# A minibinder for the helices and loop of PaecuDRAFT_3176

A glutamate on a short loop stands out in the mostly helical binding site of the target, the Paenibacillus UPF0342 protein PaecuDRAFT_3176. Its partner here is an 89-residue minibinder.

Target: MNVHDKAYELAKSLRECPEAQALKAARAAVNGEAEASRMLNEFLERQHQLQHRMMGGEEPSPADLEMMNKLYEVLALNPLISRYFEAERRFGVMFDDVNRILGEGLKSVLE

Starting binder: MKSKEEIAKELYEKYEEPFENYARQVFGANPELAKKLGVKSTKSKDLKKFFERLAKKPIESFLNGKYTERMLNIVFRLFVDWFFFLASS

That glutamate is target Glu59. All structures and outcomes here come from computation, not experiment. Each trial makes one or more substitutions in the parent, the best binder so far, which is replaced only when a variant ranks higher.

## The target's loop and helical faces

Trial 1. Does Met71 to Gln favour binding or disfavour it?

Prediction: Neither, it seems. On the binder's fourth helix, either side chain rests against target Pro62 and Leu65. Binder Arg70 gains a salt bridge to target Glu66 without evident benefit, and the parent stays.

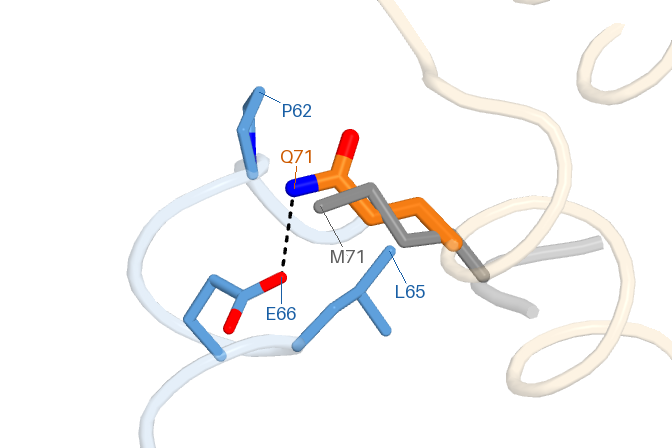
Met71 to Gln, with the old side chain gray, the new one orange, and target Pro62, Leu65 and Glu66 blue. Throughout, dashed lines are the polar contacts of just the one model drawn; the discussion ignores those that don't recur across predictions.

Trial 2. Does the variant with Ser61 to Asn and Tyr67 to Met show enhanced affinity over the parent?

Prediction: No, diminished. Both original residues hydrogen-bond to target Glu59. The binder now sits differently, with Asn61 making no lasting contact and Met67 only grazing target Asn69. Either substitution could be responsible.

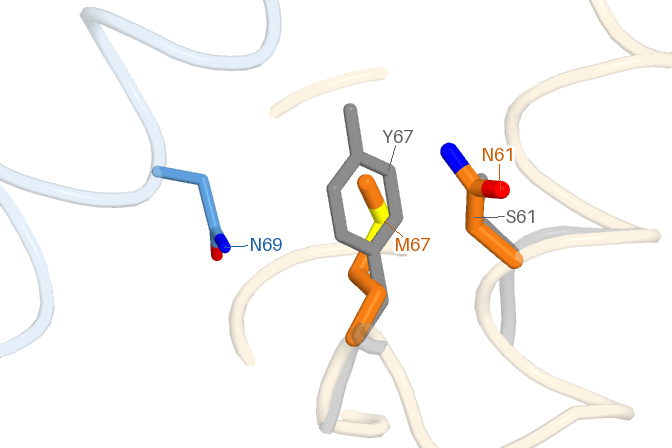
Ser61 to Asn and Tyr67 to Met near target Asn69, with the parent overlaid on the new pose.

Trial 3. What is the net effect of Tyr22 to Phe with Tyr67 to Ile?

Prediction: A large loss in binding. Tyr22, on the binder's first helix, lies against target Phe95 and hydrogen-bonds to target Asp96. Both substitutions remove a hydroxyl, which may matter, but the variant cannot be placed reliably on the target.

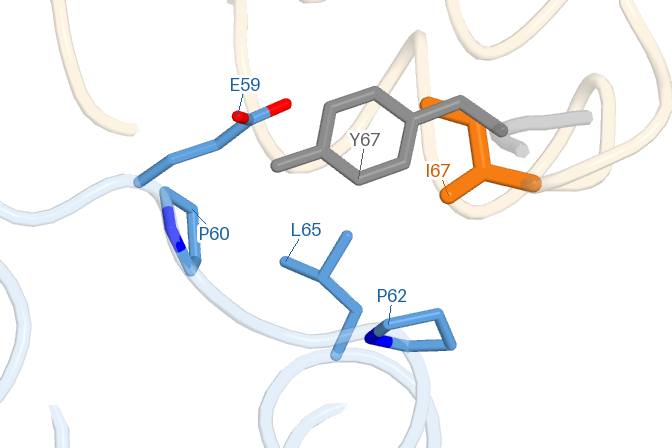
Tyr67 to Ile beside target Glu59, Pro60, Pro62 and Leu65.

Trial 4. Is binding preserved, improved or reduced following Tyr22 to Lys and Leu78 to His?

Prediction: Greatly reduced. Leu78, on the binder's fourth helix, nestles among target Gln47, Gln51 and Met54. No dependable arrangement emerges for the variant. More polar side chains plausibly spoil the packing, though their effects cannot be separated.

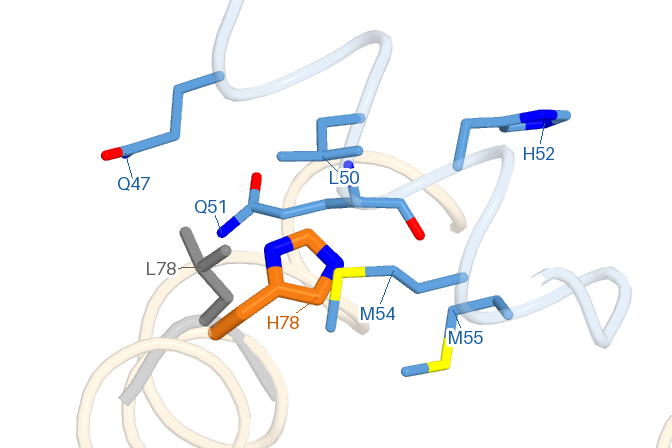
Leu78 to His, overlaid on the parent's pose, near target Gln47, Gln51 and Met54.

Trial 5. Is the variant with Lys66 to Tyr and Tyr67 to Ile a stronger binder than the parent?

Prediction: No, far weaker. In the binder's loop, Lys66 forms a salt bridge with target Glu59 and touches target Pro62. The variant lacks both this charge and the neighbouring Tyr67, which may explain its uncertain placement.

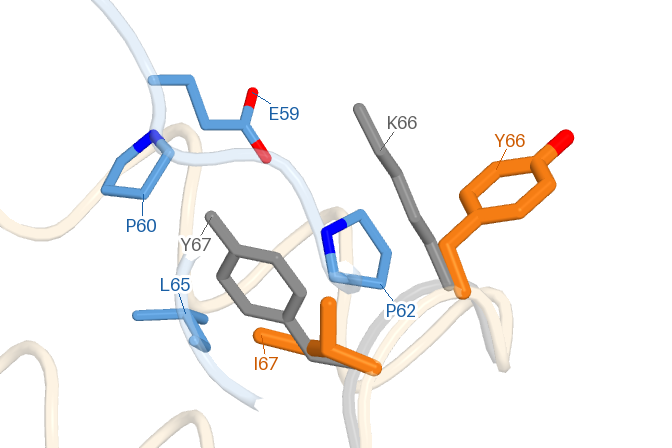
Lys66 to Tyr and Tyr67 to Ile, overlaid on the parent's pose, near target Glu59 and Pro62.

## The binder's first helix and loop

Trial 6. Does Asn21 to His leave binding intact?

Prediction: No, it impairs binding. Both side chains meet target Asn99, but binder Phe84 loses contact with target Phe91. The bulkier ring may disturb packing beyond its own position.

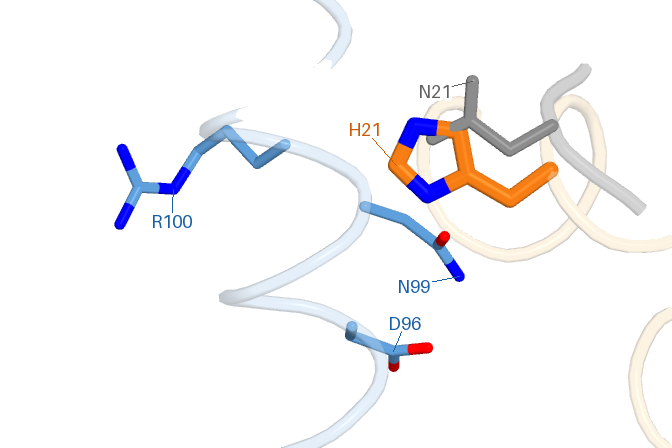
Asn21 to His beside target Asp96, Asn99 and Arg100.

Trial 7. Does Tyr67 to Leu favour binding or disfavour it?

Prediction: Strongly disfavours it. Tyr67 fits against target Glu59, Pro62 and Leu65, and hydrogen-bonds to the target's Glu59 and Pro60 backbone. Replacing it alone leaves no convincing bound model. Hydrophobic bulk apparently cannot stand in for a ring bearing a hydroxyl.

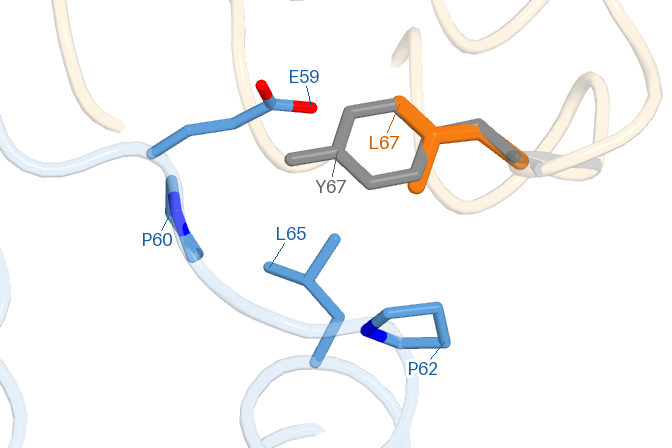
Tyr67 to Leu, overlaid on the parent's pose, near target Glu59, Pro60, Pro62 and Leu65.

## Around the binder's fourth helix

Trial 8. Does the Phe85 to Gln variant show enhanced affinity over the parent?

Prediction: Yes, enhanced. Phe85 only brushes target His48, and glutamine only brushes target Gln47 and Gln51, so contacts do not explain the gain. A polar residue may suit this edge better. The variant becomes the parent.

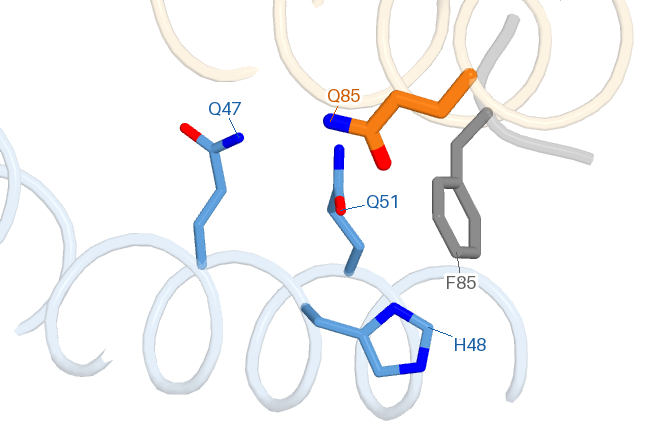
Phe85 to Gln beside target Gln47, His48 and Gln51.

Trial 9. What is the net effect of Pro58 to His with Phe84 to Ile?

Prediction: A net loss in binding. Position 58, on the binder's third helix, makes little contact either way. Phe84 lies against target Phe91 and Phe95, whereas isoleucine merely grazes target Asp96. The binder shifts, and its Tyr22 also leaves target Phe95. Breaking this aromatic cluster is a plausible cause, though His58 may contribute.

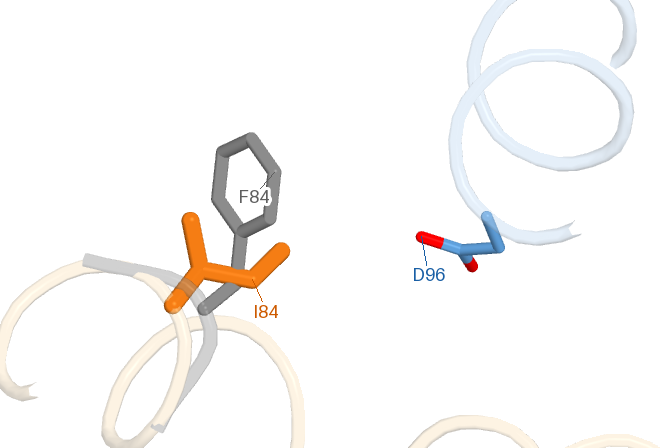
Phe84 to Ile near target Asp96, with the parent overlaid on the new pose.

Trial 10. Is binding preserved, improved or reduced following Val75 to Leu?

Prediction: Greatly reduced. Valine sits against target Met54 and Leu65, and leucine trades the methionine for target Pro60. Binder Phe79 and Phe83 both lose target Met55, suggesting that the longer side chain wedges the helix away.

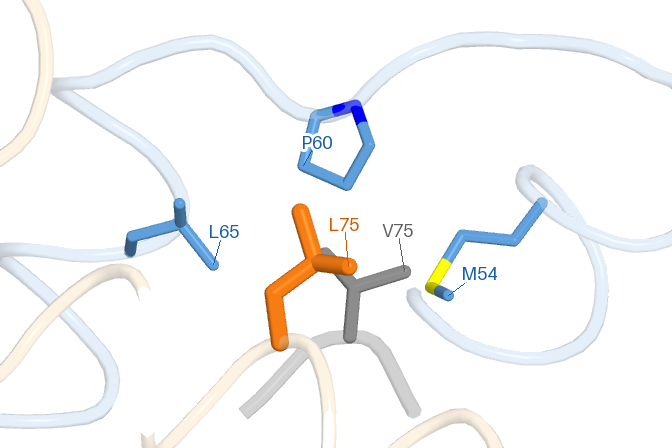
Val75 to Leu among target Met54, Pro60 and Leu65.

## Around the binder's first helix

Trial 11. Is the variant with Asn21 to Leu and Ser44 to Met a stronger binder than the parent?

Prediction: No, equivalent. Leu21 keeps target Asn99 and adds target Arg100, while binder Tyr22 loses that asparagine. On the binder's third helix, Met44 gives up a faint contact with target Leu110. Neither substitution is kept.

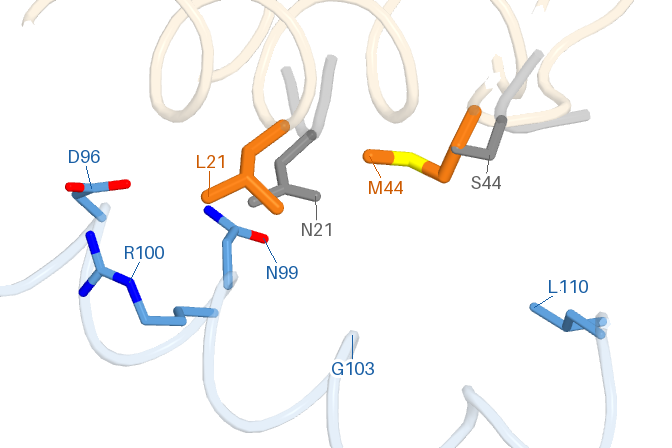
Asn21 to Leu and Ser44 to Met with target Asn99, Arg100 and Leu110.

Trial 12. Does Asn21 to Asp leave binding intact?

Prediction: Yes, essentially untouched. Aspartate exchanges target Asn99 for target Arg100 and sits near the like charge of target Asp96. Meanwhile, binder Glu17 moves away from target Glu104, so one repulsion may replace another. Asn21 stays.

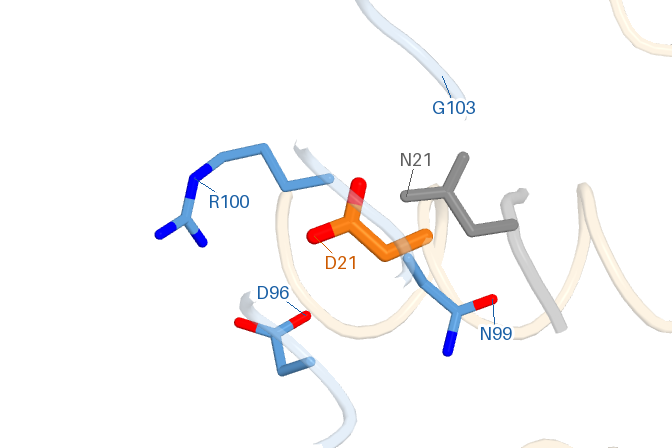
Asn21 to Asp beside target Asp96, Asn99 and Arg100.

Trial 13. Does Gly28 to Leu with Ile74 to Leu favour binding or disfavour it?

Prediction: Favours it. Leu28 reaches target Leu110, where glycine makes no steady contact. Position 74, on the binder's fourth helix, touches target Leu65 either way, and binder Arg70 gains a salt bridge to target Glu73. The added hydrophobic contact may help, but neither substitution is tested alone. Both carry forward.

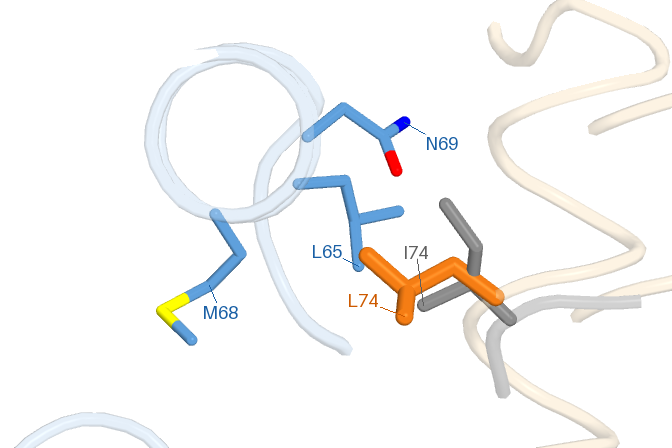
Ile74 to Leu beside target Leu65, Met68 and Asn69.

Trial 14. Does the Pro18 to Leu variant show enhanced affinity over the parent?

Prediction: No, diminished. Leucine presses against target Asp96, which proline scarcely reaches, and binder Glu17 loses target Arg100. Placing a hydrocarbon against a carboxylate may be a poor exchange.

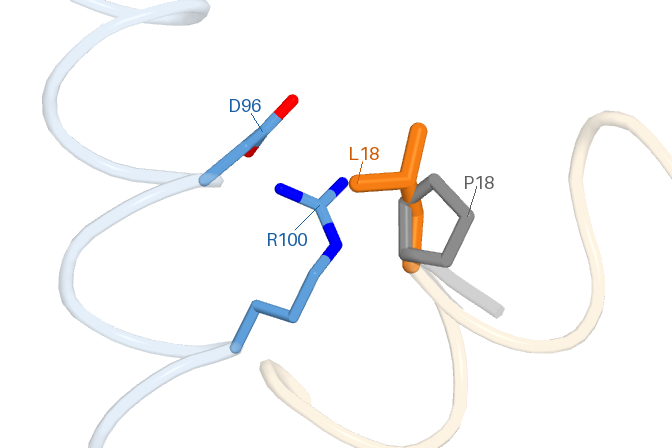
Pro18 to Leu beside target Asp96 and Arg100.

## The target's loop and its flanks

Trial 15. What is the net effect of Tyr67 to Val with Arg70 to His?

Prediction: A large loss in binding. Arg70 hydrogen-bonds to the backbone of target Asn69 and pairs with target Glu73, whereas histidine is shorter and mostly neutral. The variant has no reliable placement. Given trial 7, losing the tyrosine's hold on the target loop could be enough.

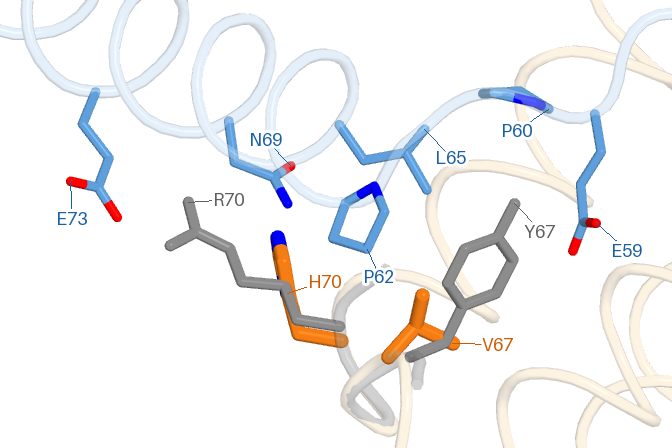
Tyr67 to Val and Arg70 to His, overlaid on the parent's pose, near target Glu59, Asn69 and Glu73.

Trial 16. Is binding preserved, improved or reduced following Leu37 to Tyr and Met71 to Gln?

Prediction: Improved. Position 37, on the binder's second helix, keeps its contact with target Met55. Like methionine, Gln71 touches target Leu65, but it adds hydrogen bonds to the target's Glu66 and Pro62 backbone. Binder Arg24 also gains target Leu106 and Lys107, and binder Trp82 gains target His48. Gln71 alone is neutral in trial 1, so the gain may depend on Tyr37 or on the changed parent. Both substitutions are kept.

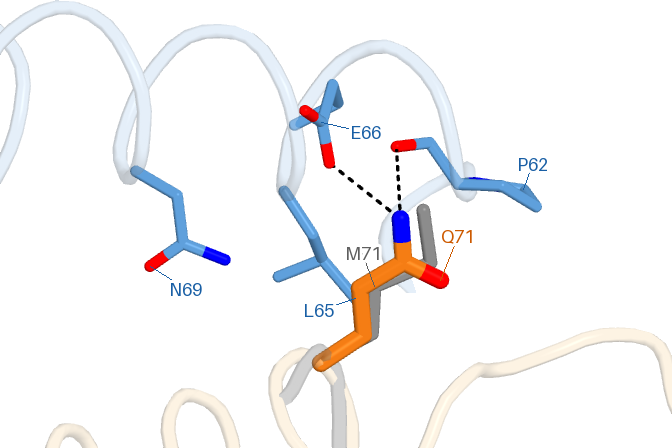
Met71 to Gln beside target Pro62, Leu65, Glu66 and Asn69.

## The whole interface

The best design combines Gly28 to Leu, Leu37 to Tyr, Met71 to Gln, Ile74 to Leu and Phe85 to Gln, and is predicted to bind far better than the start.

Final binder: MKSKEEIAKELYEKYEEPFENYARQVFLANPELAKKYGVKSTKSKDLKKFFERLAKKPIESFLNGKYTERQLNLVFRLFVDWFFQLASS

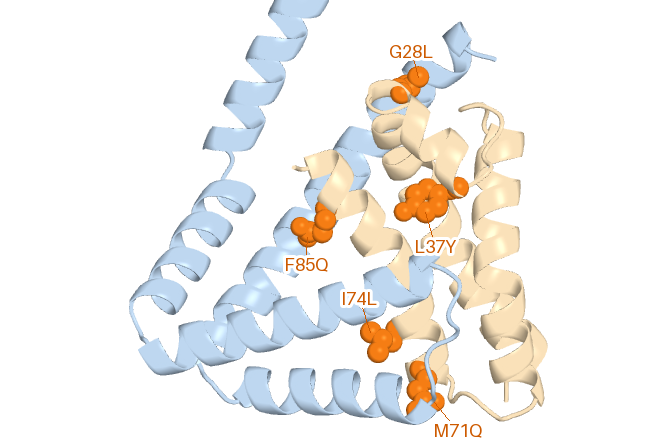
The final complex, with the target pale blue, the binder pale orange and side chains that differ from the start as orange spheres.

At the target's loop, the predictions favour a tyrosine at binder position 67, joined by binder Ser61 and Lys66 as polar partners for target Glu59. Along the binder's fourth helix, they favour a compact Val75, with hydrophobic Leu78, Phe79, Trp82 and Phe83 covering target Met54 and Met55. Aromatic binder residues Tyr22 and Phe84 meet target Phe95, although neither is tested alone.

At the binder's edges, the predictions favour polar Gln85, along with the pairs Leu28 with Leu74 and Tyr37 with Gln71. Binder position 21 appears to tolerate leucine or aspartate. The predictions argue against aliphatic replacements for Tyr67, leucine at binder position 18 or 75, and histidine at 21.